# Heavy- and light-chain mutations at the interface with a bacterial helix-turn-helix domain

## Target, site and starting antibody

The target was a helix-turn-helix domain-containing protein from Bacteria, a fold best known for binding DNA. The sequence used may be a single domain of a longer protein.

Target sequence: MDVVHLNQKQLAARWCISEATLERWRSAGIGPKFLKLCGRVLYRQADIEAYEESCLATSTKTVAAQTSAG

The binder was an antibody Fv, with a heavy chain (HC) and a light chain (LC). Residues were numbered sequentially along each chain as shown.

Starting design: VH: EVQLQQSGPGLVKPSQTLSLTCAISGDSISKVGIIWNWIRQSPSRGLEWLGRTYFKFSMQNDYAVSVKSRITINPDTSKNQFSLQLNSVTPEDTAVYYCARINAGDGGDDDITGIDVWGQGTMVTVSS VL: QAVVTQPASVSGSPGQSITISCTGTSSDVRGMNYVSWYQQHPGKAPKLIIYEVSKRASGISYRFSGSKSGNTASLTISGLQAEDEANYYCSSDGRTISFGGGTKVTVL

No measured affinities stand behind this account: the structures and the outcomes alike were computed.

The site combined helical residues from Thr21 to Ala28, the loop from Gly29 to Lys33, and a further helical stretch from Asp47 to Thr58, with Ile17 and Ser18 at its edge. It offered a basic residue, Arg24, beside the greasy surfaces of Trp25 and Ile30. In the starting model, CDR-H2 lay over Ile30 and the later helix, CDR-H3 ran along Arg24 and Trp25, and the light chain touched Arg24 and Ser27. HC Asp111 and LC Glu52 both formed salt bridges with target Arg24.

## Arg24 and the Ala50–Ser54 surface

The first variant carried HC T113S, near the end of CDR-H3, where Thr113 rested against target Arg24. It ranked about the same as the starting design, which remained the incumbent. The model gave no dependable placement for Ser113. The swap removed only a methyl group and kept the hydroxyl, which may be why little changed.

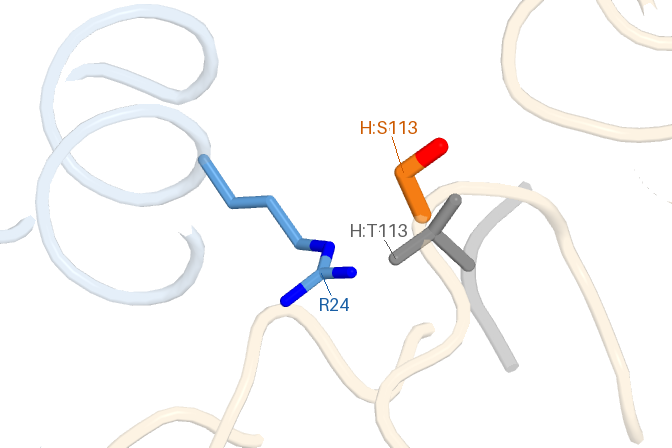
Close-up of HC T113S beside target Arg24, with the old side chain in gray, the new one in orange and the target in blue. These views use one predicted model apiece and draw its polar contacts as dashes; only those that persist from model to model count as bonds in the text.

In CDR-H2, HC F57V replaced a phenylalanine whose ring packed against target Ala50 and Ser54. The variant ranked worse, and the incumbent was kept. Val57 was not positioned reliably, so its contacts could not be read. Valine is smaller and has no aromatic ring, so a loss of contact surface was the likely cause.

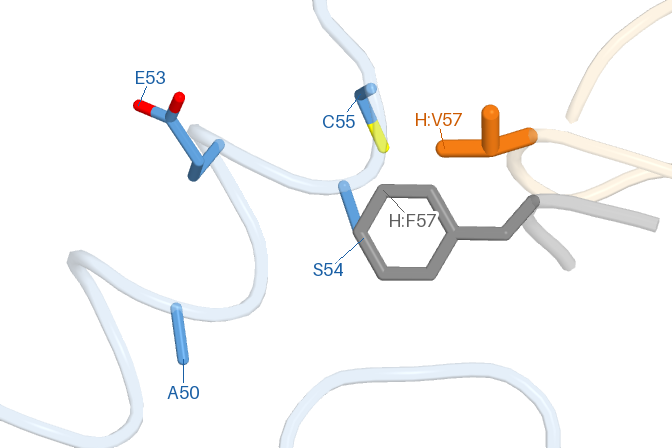
Close-up of HC F57V with target residues Ala50, Glu53, Ser54 and Cys55.

## The CDR-H3 glycines and the CDR-L3 edge

HC G107S altered a CDR-H3 glycine that only grazed target Ile17, Ser18 and Thr21. Computed binding went down, and the incumbent stayed in place. The modelled position of Ser107 was too uncertain to interpret. Serine added a small polar group beside Ile17, a possible but unproven source of the loss.

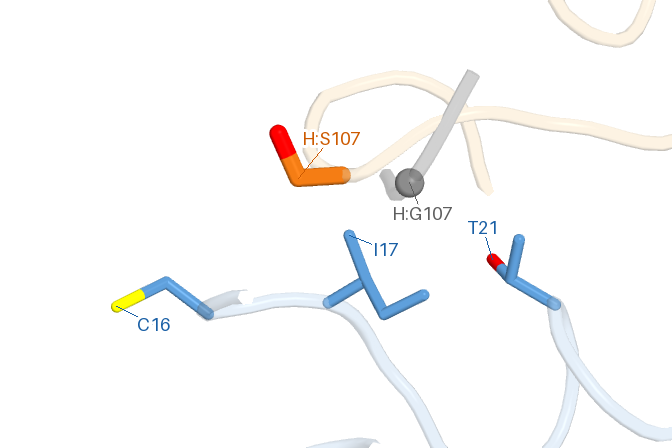
Close-up of HC G107S with target residues Cys16, Ile17 and Thr21.

LC D93P changed a CDR-L3 aspartate that made only marginal contact with target Ser27. This variant was predicted to bind more weakly and was not carried forward. No trustworthy pose emerged for Pro93. Because so little contact was at stake, the stiffness proline imposes on a loop seemed a likelier explanation than the loss of the aspartate's own touch.

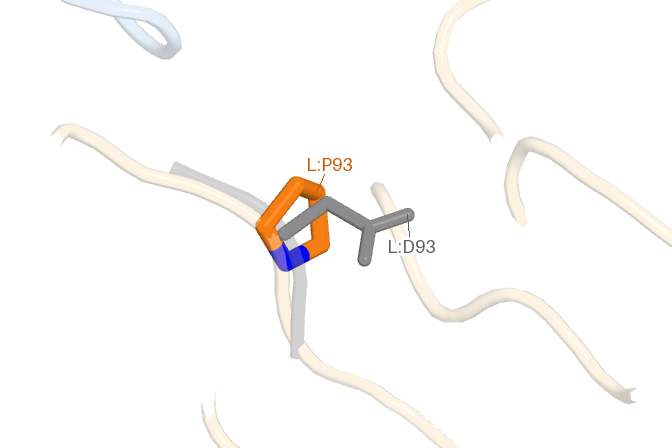
Close-up of LC D93P, laid onto the earlier design's pose, with no target residue close enough to be drawn.

HC G108S returned to CDR-H3, where the backbone of Gly108 hydrogen-bonded to target Arg24. The mutation was predicted to be tolerated: the ranking hardly moved, and the incumbent stood. Where Ser108 sat was left unresolved. The original bond came from the backbone, which serine also has, so the contact could in principle have survived.

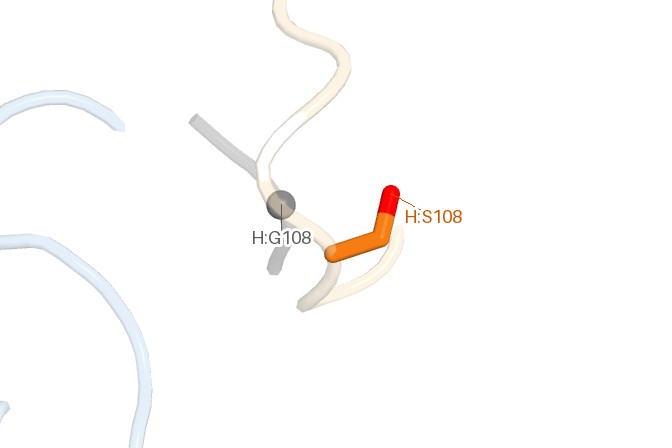
Close-up of HC G108S, with no target residue close enough to be drawn.

## Around Ile30

HC I35D placed an aspartate in CDR-H1 where Ile35 had packed against target Ile30. The mutation was predicted to be damaging, and the incumbent was retained. Asp35 had no well-defined pose. A charged side chain is poorly suited to a greasy neighbor such as Ile30, which probably accounts for the drop.

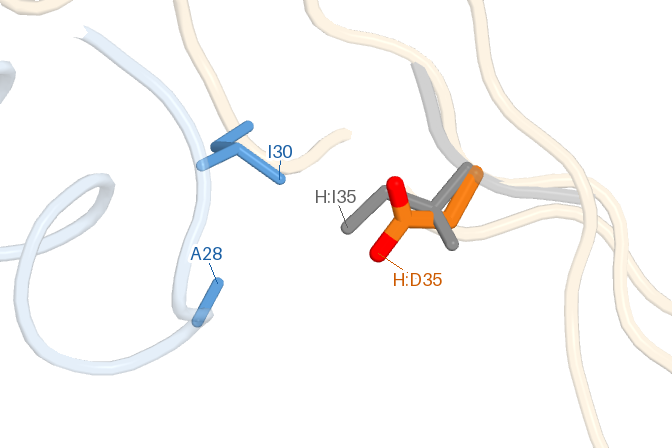
Close-up of HC I35D, laid onto the earlier design's pose, with target residues Ala28 and Ile30.

HC Y54I, in CDR-H2, exchanged one residue packed on target Ile30 for another hydrophobic one. The variant ranked level with the incumbent, which was left unchanged. Ile54 still packed against Ile30, although the pose shifted. HC Arg52 gained a side-chain hydrogen bond to the backbone of Gly29, while HC Lys56 lost its bond to the backbone of Gly31 and HC Phe57 lost its packing on Ser54. Keeping a hydrophobic contact with Ile30 may have been enough to hold the ranking steady.

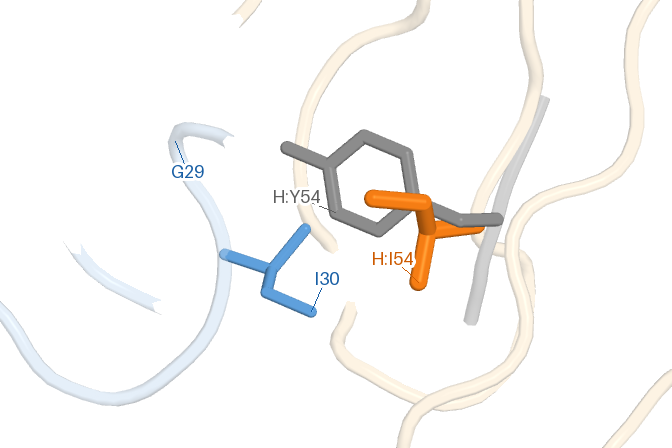
Close-up of HC Y54I with target residues Gly29 and Ile30.

## Hydrogen bonds at Trp25 and Ala28

HC G105P affected a CDR-H3 glycine whose backbone hydrogen-bonded to target Trp25. The variant ranked worse and was set aside. The modelled Pro105 could not be relied on for contacts. Proline restricts the backbone far more than glycine does, so the loop may no longer have been able to take up its earlier shape.

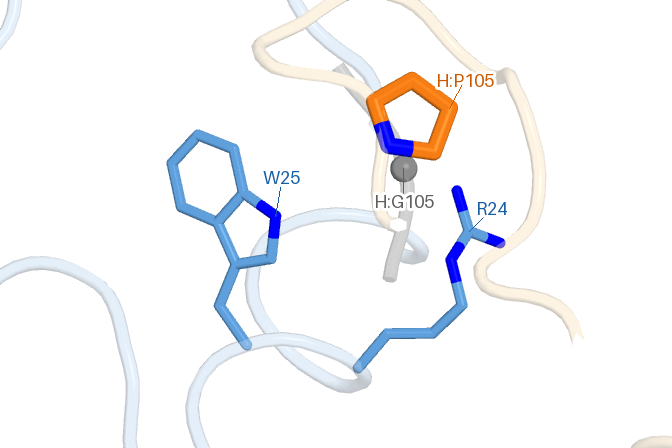
Close-up of HC G105P, laid onto the earlier design's pose, with target residues Arg24 and Trp25.

HC R52N shortened a CDR-H2 side chain that hydrogen-bonded to the backbone of target Ala28. Computed binding fell, and the incumbent was kept. Asn52 was not confidently placed. Asparagine is polar but much shorter than arginine, and it may have failed to reach Ala28.

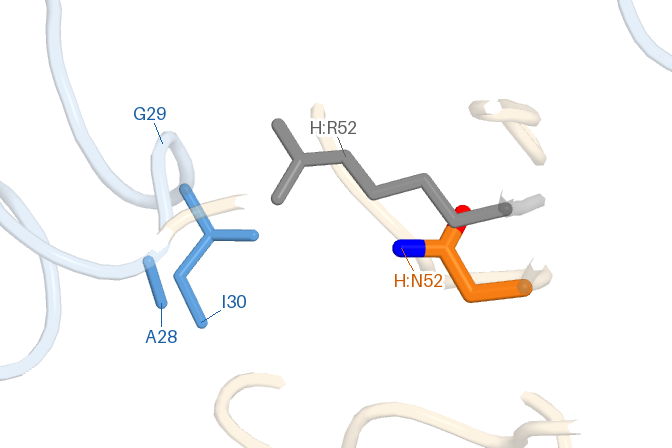
Close-up of HC R52N with target residues Ala28, Gly29 and Ile30.

## CDR-H3 against Trp25 and Ile17

HC A104L enlarged a CDR-H3 residue whose backbone had hydrogen-bonded to target Arg24 and Trp25. It ranked better, and the A104L design became the incumbent. Leu104 packed on Trp25 and Ile30. HC Asp111 also gained a hydrogen bond to Thr21 and packing on Arg24, while the backbone bond from HC Gly105 to Trp25 disappeared. The larger hydrophobic side chain covering Trp25 and Ile30 was the likeliest reason for the gain.

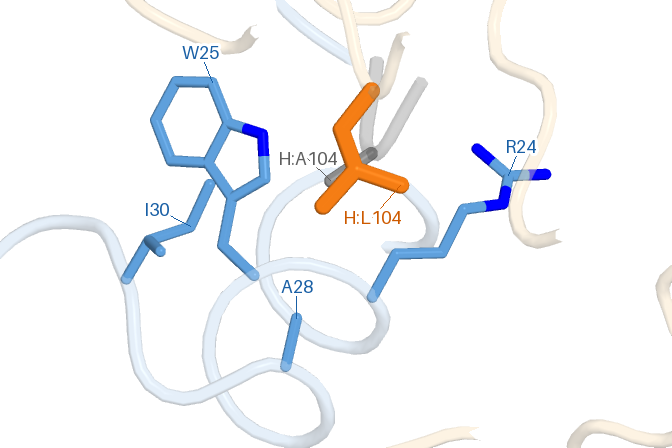
Close-up of HC A104L with target residues Arg24, Trp25, Ala28 and Ile30.

Added to that design, HC G107A changed the CDR-H3 glycine that now made only light contact with target Ser18 and Thr21. The ranking was essentially unmoved, and the incumbent remained the A104L design. Ala107 packed on Ile17, and the backbone of HC Leu104 gained a hydrogen bond to Trp25. Serine at this position had ranked worse, in the earlier background. Alanine and serine are similar in size, so polarity may have mattered more than bulk.

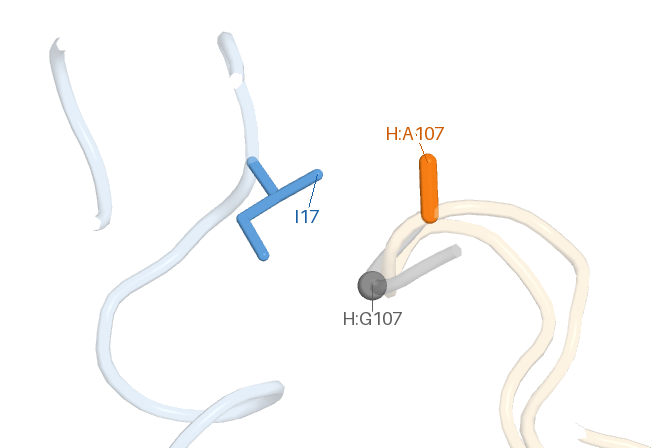
Close-up of HC G107A, with the old binder laid onto the new pose, and target residue Ile17.

## CDR-H2 residue 57 and the later helix

HC F57R replaced the phenylalanine packed on target Ala50 and Ser54 with a long, positively charged residue. The variant was predicted to bind more weakly, and the A104L design was kept. Arg57 had no settled position in the model. Like the valine tried earlier, arginine lacks an aromatic ring, and it also brought a charge to a surface the ring had covered.

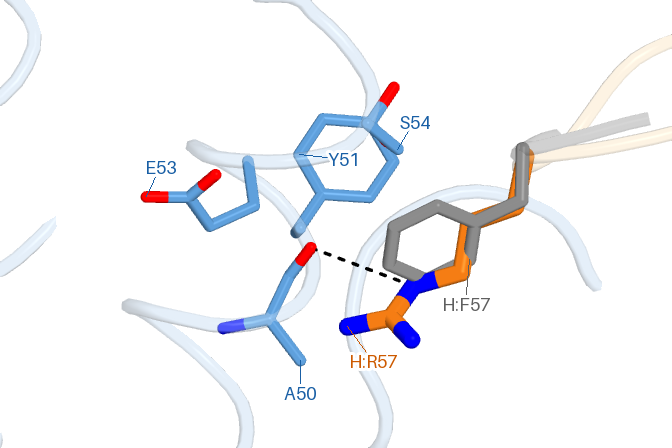
Close-up of HC F57R with target residues Ala50, Tyr51, Glu53 and Ser54.

HC F57Y, at the same CDR-H2 position, kept the ring that lay on Ala50 and Ser54 and added a hydroxyl. It ranked far better, and the design with A104L + F57Y became the incumbent. Tyr57 packed on Pro32, Lys33, Ala50 and Tyr51, and its side chain hydrogen-bonded to the backbone of Lys33 and Asp47. HC Lys56 moved its bond from the backbone of Gly31 to that of Gly29, and the backbone of HC Leu104 bonded to Trp25. An aromatic ring that could also form hydrogen bonds plausibly explained the large gain.

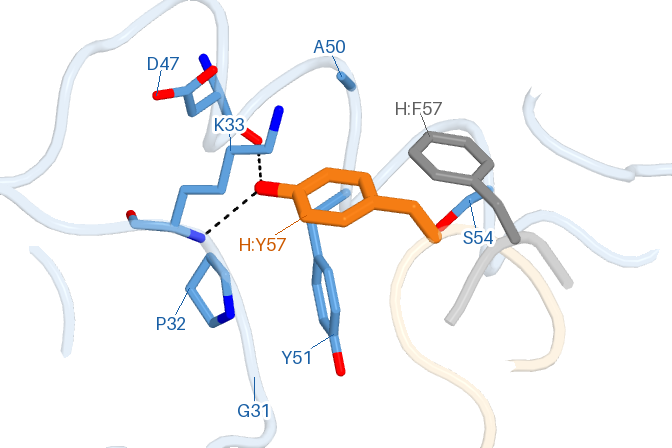
Close-up of HC F57Y with target residues Gly31, Pro32, Lys33, Asp47, Ala50, Tyr51 and Ser54.

## Loop positions at the margins of contact

HC S58N altered the CDR-H2 residue next to Tyr57, which had no lasting contact with the target. The mutation was predicted to be tolerated, with no real change in ranking, and the incumbent was unchanged. Asn58 made no steady contact either, which fits the flat result.

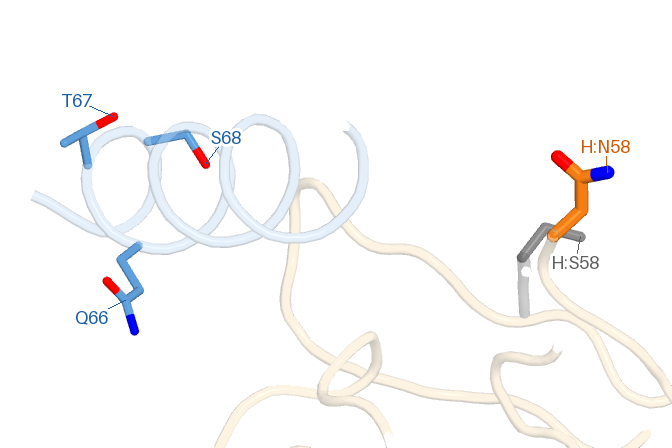
Close-up of HC S58N with target residues Gln66, Thr67 and Ser68.

HC G33Y put a large aromatic residue in CDR-H1, where Gly33 had only brushed target Ile30. Computed binding stayed about level, and the variant was not adopted. Tyr33 packed on Trp25. The backbone of HC Gly105 gained a hydrogen bond to Trp25, but that of HC Leu104 lost one to the same residue. The new packing may have been offset by changes elsewhere, though the contacts did not settle the point.

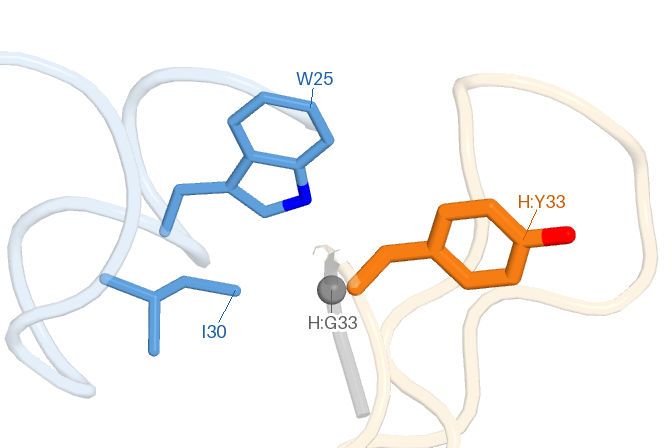
Close-up of HC G33Y with target residues Trp25 and Ile30.

HC D106S changed a CDR-H3 aspartate that held no steady contact with the target. The variant ranked better and replaced the incumbent. Ser106 made no steady contact of its own. Elsewhere, HC Val32 packed on Trp25, HC Lys56 packed on Gly31, and HC Gly107 formed a backbone-to-backbone hydrogen bond with Ser18. Any benefit therefore appeared to be indirect, and the contacts did not show how the mutation produced it.

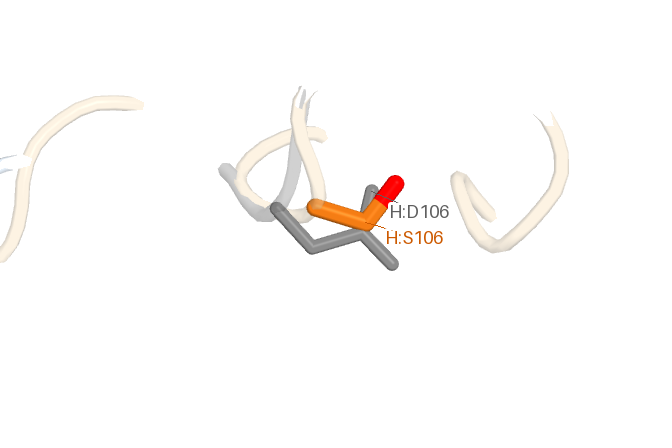
Close-up of HC D106S, with no target residue close enough to be drawn.

## The best design

The overall best design carried HC A104L + F57Y + D106S, with the light chain unchanged, and ranked far better than the starting antibody.

Final design: VH: EVQLQQSGPGLVKPSQTLSLTCAISGDSISKVGIIWNWIRQSPSRGLEWLGRTYFKYSMQNDYAVSVKSRITINPDTSKNQFSLQLNSVTPEDTAVYYCARINLGSGGDDDITGIDVWGQGTMVTVSS VL: QAVVTQPASVSGSPGQSITISCTGTSSDVRGMNYVSWYQQHPGKAPKLIIYEVSKRASGISYRFSGSKSGNTASLTISGLQAEDEANYYCSSDGRTISFGGGTKVTVL

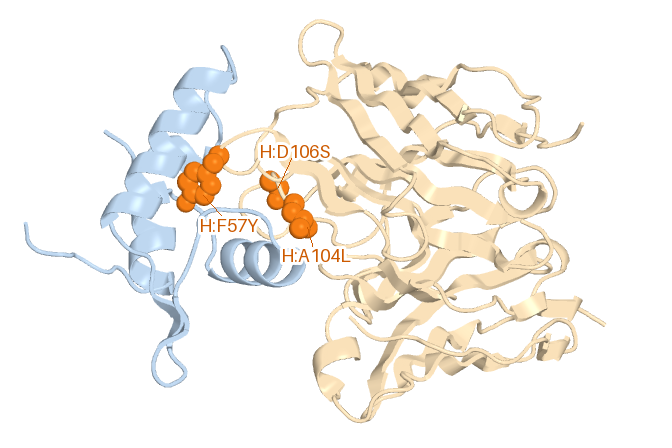
The whole final complex, with the target in pale blue, the binder in pale orange and the mutated side chains as orange spheres.

## What this target wanted from a binder

The predictions placed most of the interface on the heavy chain. At HC 57 they favored an aromatic side chain with a hydroxyl: tyrosine could pack between the Pro32–Lys33 loop and the later helix while bonding to the backbone, whereas valine and arginine both ranked worse than phenylalanine.

Around Trp25 and Ile30 the predictions favored hydrophobic side chains. Leucine at HC 104 ranked better than alanine, isoleucine could stand in for tyrosine at HC 54, and aspartate at HC 35 was unfavorable. At HC 52, the long, polar arginine that reached the backbone of Ala28 was preferred to asparagine.

Arg24 was met by acidic residues, HC Asp111 and LC Glu52. Neither was mutated, so their value remained an inference from charge.

In the CDR-H3 loop, proline at HC 105 was best avoided. HC 107 accepted alanine but not serine, in different backgrounds, while HC 108 tolerated serine. Serine was favored over aspartate at HC 106 for reasons the contacts left open. In CDR-L3, proline at LC 93 was also disfavored.